# Fitting a nanobody to an acidic, helical surface

How does a binder grip a surface where glutamates and aspartates lie among tryptophans, histidines and aliphatic side chains? Burying a carboxylate costs hydration unless a polar partner replaces the water, while nonpolar patches call for a close fit. That is the problem at this mostly helical site on a mycothiol-dependent maleylpyruvate isomerase metal-binding domain-containing protein from Chloroflexota.

Target sequence: MYLSAMEFLEEEREEWAPYEALADLSDEDLERPTDPDGPARGWTGRDLAGHIVAWLEVALGIARDLAVGEQSRTSAEIDAAWEAEGDALNERLMATWRALPLEEVRRRIREVPGELRGTLTVVPEARWIKSPERMETFVGETIEHYQEHRPELAVILGAAGR

Starting nanobody (VHH): QVQLQESGGGLVQPGGSLRLSCAASGDISKFMRVGWYRQSPGKQRELVATISKRGNEIHVYSVKGRFTISRENAKNAWYLQMNSLKPEDTGVYYCHARRDIVGQSWGQGTQVTVSS

The predicted pose of the binder on its target:
């Protein structure tokens, strides 16, 4: 359990750091298919980046809402989308990501985590790290999500010689 | 979809204890987070306690020190031990599972009533 925003952000940065290598991969390595029956489930590096960063963009939207008020329209919209779409929500977010140019994919990998960290530093702690439900949201969308996909990351980076 | 079934609710006097159980219809070992929410009369549903697959716990402050969450992956189940119960703990308790970032499942709820 995190006692402060600084404790959370320090761990988040550490857990994100291995993913930074995705932005340095060549176009060929980013687009390389993986074994559909293997640990990376057929995802390319672009697919993994899209899955993680799309949810970081949701977290960033929530953080921006909480910087200016106690409620989050972003959170309400994502909850409503889950209610309406279920498991298909993740596929819809992935499809949007797959339409981006690779240069934009790399830019977002490099920039969105820092934007989230910077935004969270100005959110009053009572609105996120000291709120059990909000803390669960941010932990789940960052640190725990990164930890969940380390096997996929390892396969993708390994195939690229990293 | 994974189905969740609560048990262990009931009527108890203030200061008493109850143990809630959630049984899942499938393997929970890879679920990101499991736990319990409650809805008191006239209020929105609120988090009570959750536990990640790595054992990280989140509790609402009002239950800290009184409620204990546990997770038994081998039995596809998790539990809420509720001690020192107060009238304000009265409500419908729902078990909840987050299978991955988007996949969620809810139980139908079990009534907990703390009353003289």

All structures and binding changes here are computed, and none has been checked by experiment. Numbering runs sequentially along each chain rather than following an antibody scheme. Each candidate makes one swap in the nanobody and is compared with the current lead, initially the starting design.

## 1. M32K

M32, in CDR1, lies against the target's E144 and E148. With lysine there, predicted binding is reduced, and the starting design remains the lead. No reliable bound arrangement emerges, so the cause is uncertain, but nearby acids evidently do not guarantee a gain from positive charge.

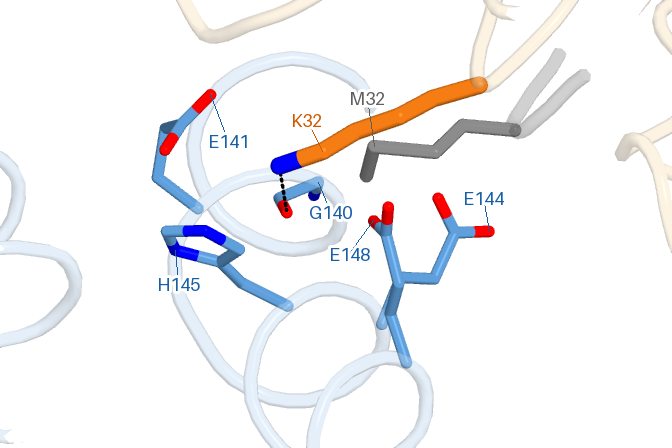
M32K near target E144, H145 and E148, with the old side chain gray, the new one orange and target residues blue. Only one of the repeated predictions is pictured each time, with dashes for its possible hydrogen bonds; only those that persist from model to model count as bonds in the text.

## 2. I58V

I58, in CDR2, rests on target P132, M135 and E136. The valine candidate is inferior by the score and is set aside. Its placement on the target is uncertain; one possibility is that a side chain shorter by a carbon underfills this patch.

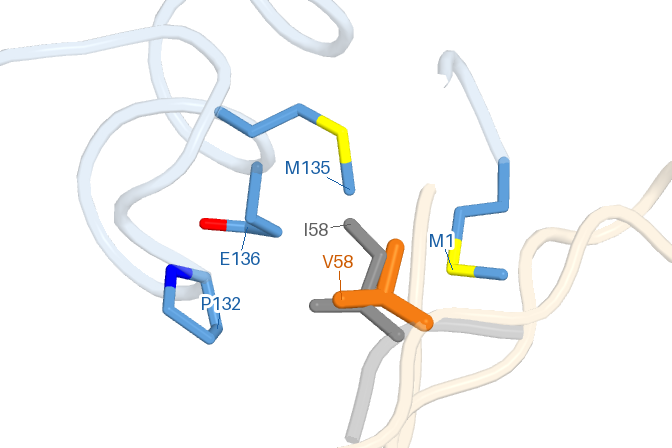
I58V beside target P132, M135 and E136.

## 3. I101G

I101, in CDR3, presses against target W55, E141 and H145. Replacing it with glycine improves predicted binding greatly, and this candidate becomes the current lead.

G101 only grazes target H51, W55 and N90, but its neighbor D100 gains a hydrogen bond to target H149. In the framework, Y37 now meets target E133, and L47 meets P132 while losing its backbone hydrogen bond to E133. Less bulk and a more flexible backbone probably let the loop seat better.

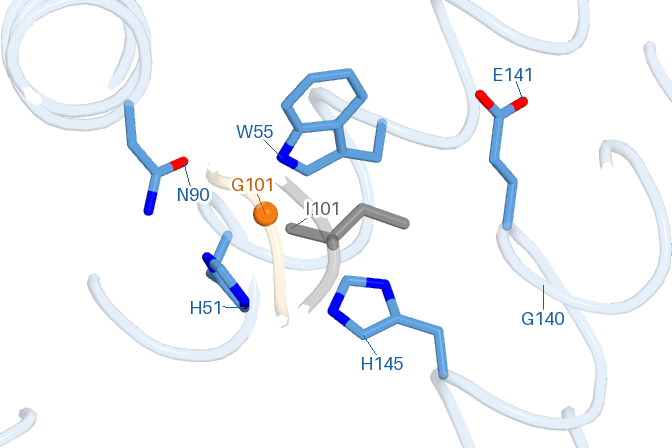
I101G among target H51, W55, N90, E141 and H145.

## 4. R98F

R98, in CDR3, forms a salt bridge with target E136 in the current lead. Phenylalanine is computed to be strongly unfavorable and is dropped. The complex cannot be modelled with confidence, though an aromatic ring is a plausible misfit where a carboxylate needs a partner.

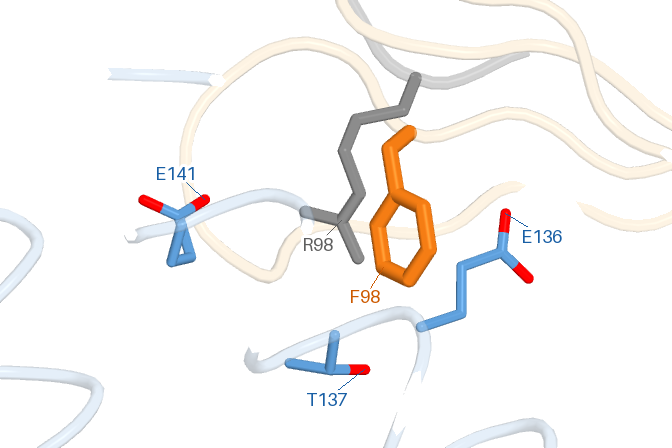
R98F near target E136, T137 and E141.

## 5. D100E

D100, in CDR3, hydrogen-bonds to target H51, H145 and H149. Lengthening it to glutamate leaves predicted binding essentially unchanged, so aspartate stays.

E100 keeps those bonds and adds packing against H51 and H145, but brings its charge close to target E148. Binder V102 also shifts from target W82 to I78. The added packing and the repulsion may roughly cancel.

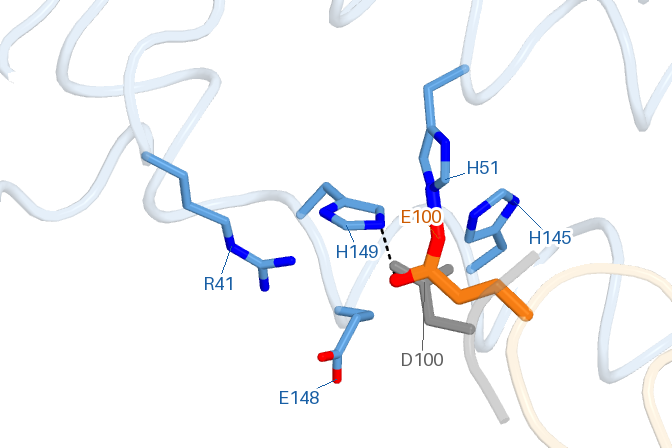
D100E with target H51, H145, E148 and H149.

## 6. E57D

E57, in CDR2, makes only glancing contact with target M1. The aspartate candidate is predicted to bind much more weakly and is not kept. It yields no dependable pose, and so light an original contact does not explain the loss.

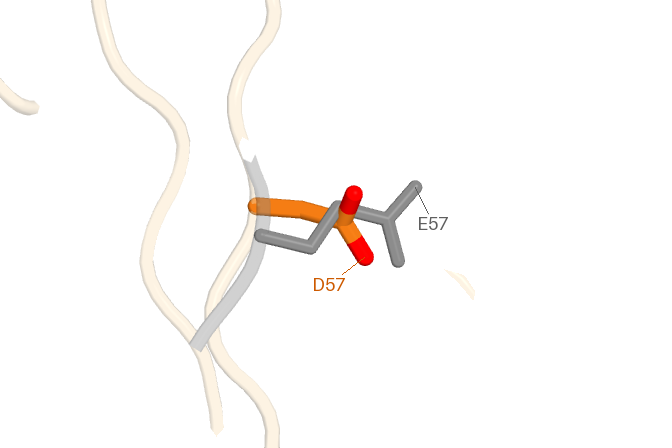
E57D, with no target residue close enough to be drawn.

## 7. V102R

V102, in CDR3, leans on target W82. With arginine, the modelled interface improves, and the current lead now carries I101G and V102R.

R102 lies against target W55 and forms salt bridges with D79 and E141. Its long stem and broad guanidinium group seem suited to a spot that is both aromatic and acidic. Elsewhere, binder R33 gains a salt bridge to target E136 and L47 recovers its bond to E133, while the Y37 contact with E133 and the R54 hydrogen bond to Q147 disappear.

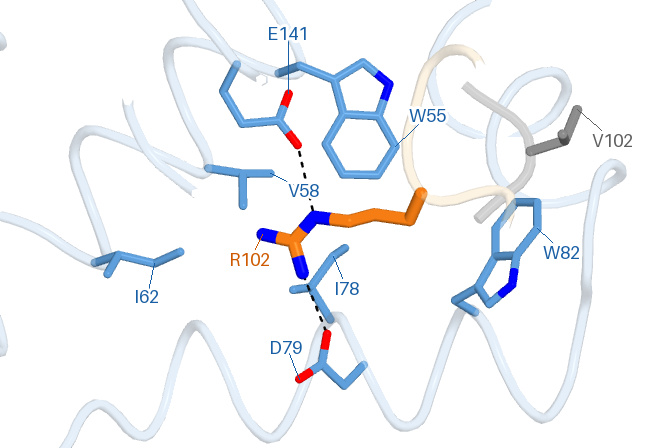
V102R among target W55, D79, W82 and E141, with the old binder laid onto the new pose.

## 8. R102E

This swap reverses the charge of R102, which touches target W55 and pairs with D79 and E141. Predicted binding falls sharply, and arginine is retained.

E102 merely brushes target H51, W82 and N90, probably repelled by the acids that held arginine. Target E136 gains a salt bridge from binder R98 but loses its polar links to R33, Y37 and T50, so the disturbance extends beyond CDR3.

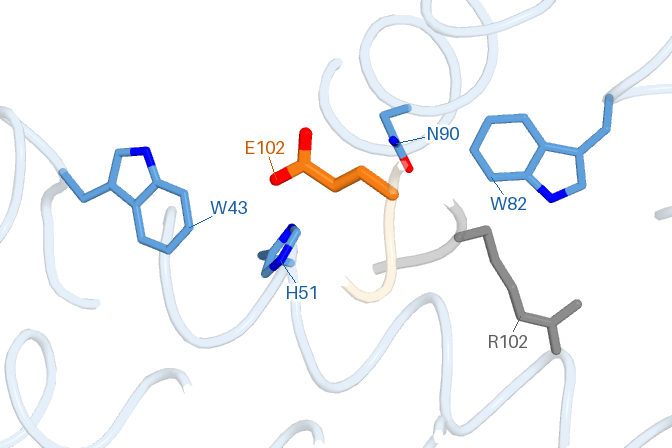
R102E near target H51, W82 and N90, with the old binder laid onto the new pose.

## 9. R102I

Isoleucine offers a branched hydrocarbon in place of R102 and its contacts with target W55, D79 and E141. The swap is computed to be unfavorable, and the lead stands.

I102 nestles against target W55 and I78, and binder R98 replaces R33 in the salt bridge to E136. Nonpolar packing apparently cannot repay the lost pairing with D79 and E141.

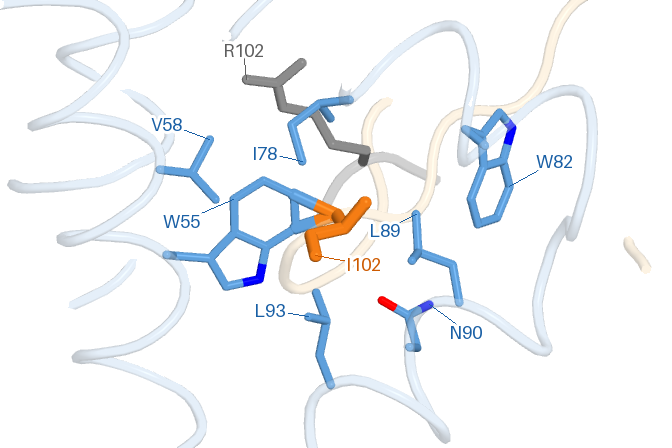
R102I beside target W55, I78 and W82.

## 10. R102K

Lysine keeps the positive charge that R102 presents to target D79 and E141 beside W55. The modelled interface deteriorates markedly, so the swap is discarded.

K102 still touches W55 but bridges to neither acid, and binder R33 and T50 each lose a contact with target E136. Arginine's reach and hydrogen-bonding geometry seem to matter beyond its charge. An unpaired ammonium group is costly to bury, which may be why lysine fares worse than isoleucine.

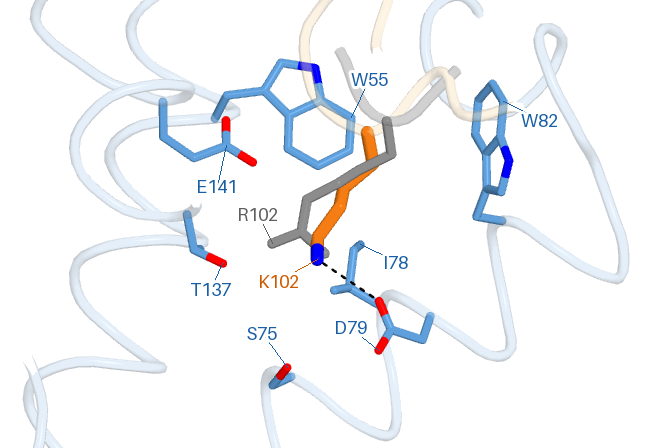
R102K with target W55, D79 and E141.

## 11. K53Y

K53, in CDR2, makes a salt bridge with target E148. The tyrosine candidate is far inferior by the score and goes no further.

Y53 only skims target Q147. Binder G101 gains a backbone hydrogen bond to E148, but M32 and D100 lose contacts with H145, and L47 leaves P132. Losing the charge pair probably unsettles the neighboring interface.

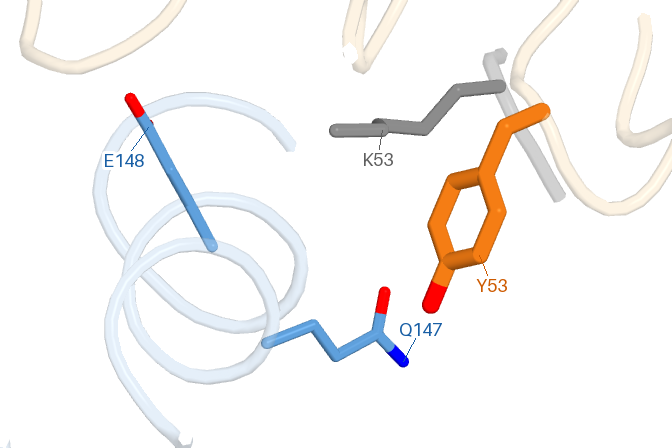
K53Y next to target Q147 and E148.

## 12. I58N

Asparagine brings a polar group to the spot where I58 covers target P132, M135 and E136. Predicted binding is greatly reduced, and isoleucine stays.

N58 hydrogen-bonds to E136 and the backbone of P132, but the isoleucine's packing is gone. Binder L47 loses its backbone bond to E133 and its contact with E136, and D100 loses its bond to H149. Together with the valine result, this suggests a patch that needs enough nonpolar bulk.

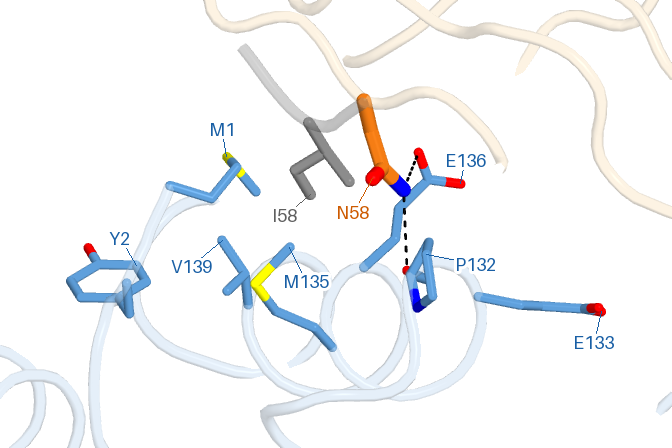
I58N beside target P132, M135 and E136.

## 13. V34T

V34, in CDR1, has no persistent contact with the target. The threonine candidate is predicted to bind more tightly and becomes the current lead, adding V34T to I101G and V102R.

T34 makes no lasting contact either. Binder E57 gains a backbone-to-backbone hydrogen bond with target M1, R98 settles against G140, and R33 gives up its salt bridge to E136. The effect is presumably indirect, perhaps through loop positioning, but the contacts do not establish how.

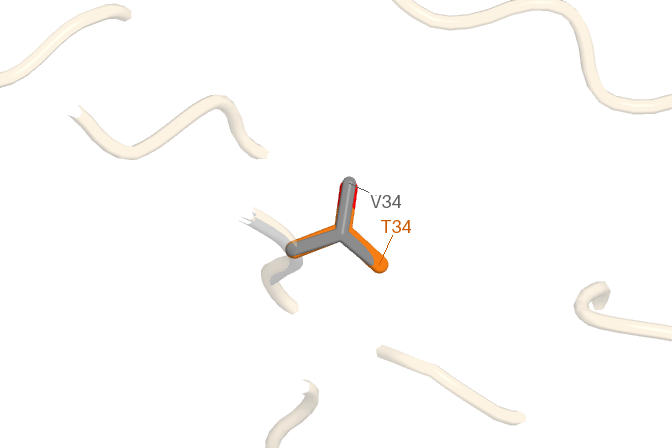
V34T, with no target residue near enough to be drawn.

## 14. R102L

In the current lead, R102 lies against target W55 and I78 and pairs with D79 and E141. Leucine reduces predicted binding and is not carried forward.

L102 touches W55 and E141, and its backbone hydrogen-bonds to W82 and E141. The salt bridges vanish, as do binder L47's bond to E133, E57's bond to M1 and R98's contact with G140. As with isoleucine, a hydrocarbon seems to satisfy only the nonpolar part of this site.

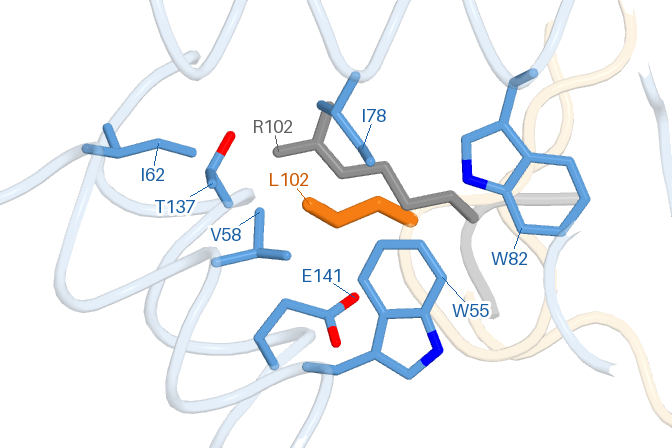
R102L among target W55, I78, W82 and E141.

## 15. R33Y

R33, in CDR1, rests on target E136 and forms a salt bridge with E144. Tyrosine is computed to be highly unfavorable, leaving the lead as it is. No trustworthy pose results, but removing a cation from between these acids is a likely cause.

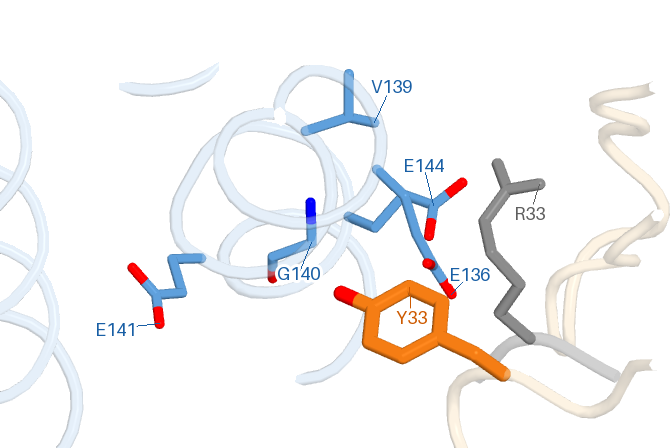
R33Y near target E136 and E144.

## 16. M32R

M32 now lies against target E144, H145 and E148. With arginine, the modelled interface deteriorates substantially, and methionine is kept.

R32 makes salt bridges with target E141 and E148 and hydrogen bonds to H145 and the backbone of G140. However, binder D100 ends up close to the like-charged E148, and T50, E57 and R98 lose contacts with E136, M1 and G140, respectively. Since lysine also loses here, a neutral side chain may suit this spot better than a cation, however attractive the local bonds look.

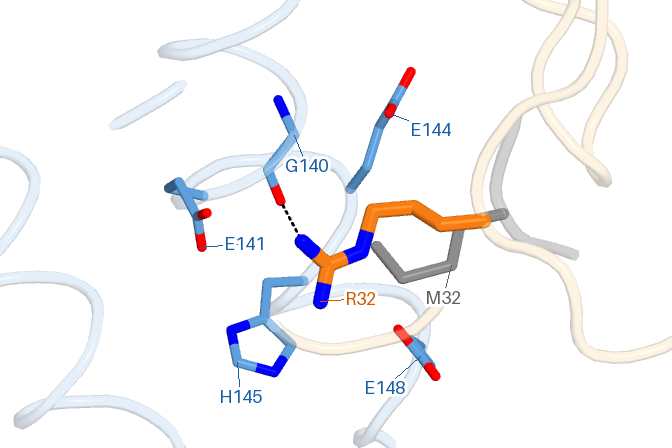
M32R with target G140, E141, H145 and E148.

## The final design

The best design overall is candidate 13, which combines V34T, I101G and V102R. Its predicted binding is much improved over the start, and its interface is modelled with confidence.

Final sequence: QVQLQESGGGLVQPGGSLRLSCAASGDISKFMRTGWYRQSPGKQRELVATISKRGNEIHVYSVKGRFTISRENAKNAWYLQMNSLKPEDTGVYYCHARRDGRGQSWGQGTQVTVSS

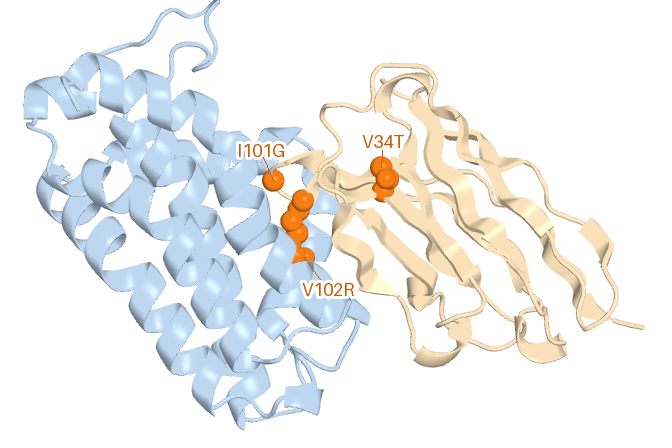
The final complex, with the target pale blue, the binder pale orange and side chains that differ from the start as orange spheres.

## What this target wants

The predictions favor cations at particular places on the binder: R33 for target E144, K53 for E148, R98 for E141, and R102 for D79 and E141 beside W55 and I78. Position 102 prefers arginine to every alternative tried. Binder R99 also pairs with target D87, though it is never varied.

Between these charges, the models favor methionine at binder position 32, isoleucine at 58 against target P132 and M135, and glycine over isoleucine at 101. Either acid at 100 serves target H51, H145 and H149. Threonine at 34 and glutamate at 57 are preferred for less evident reasons. Binder Y37, L47 and T50, also untested, hold the stretch from P132 to E136.

The predictions argue against aromatics in place of the paired cations at 33, 53 and 98, lysine or glutamate at 102, smaller or polar side chains at 58, and positive charge at 32. A new salt bridge appears to pay only when the rest of the interface can accommodate it.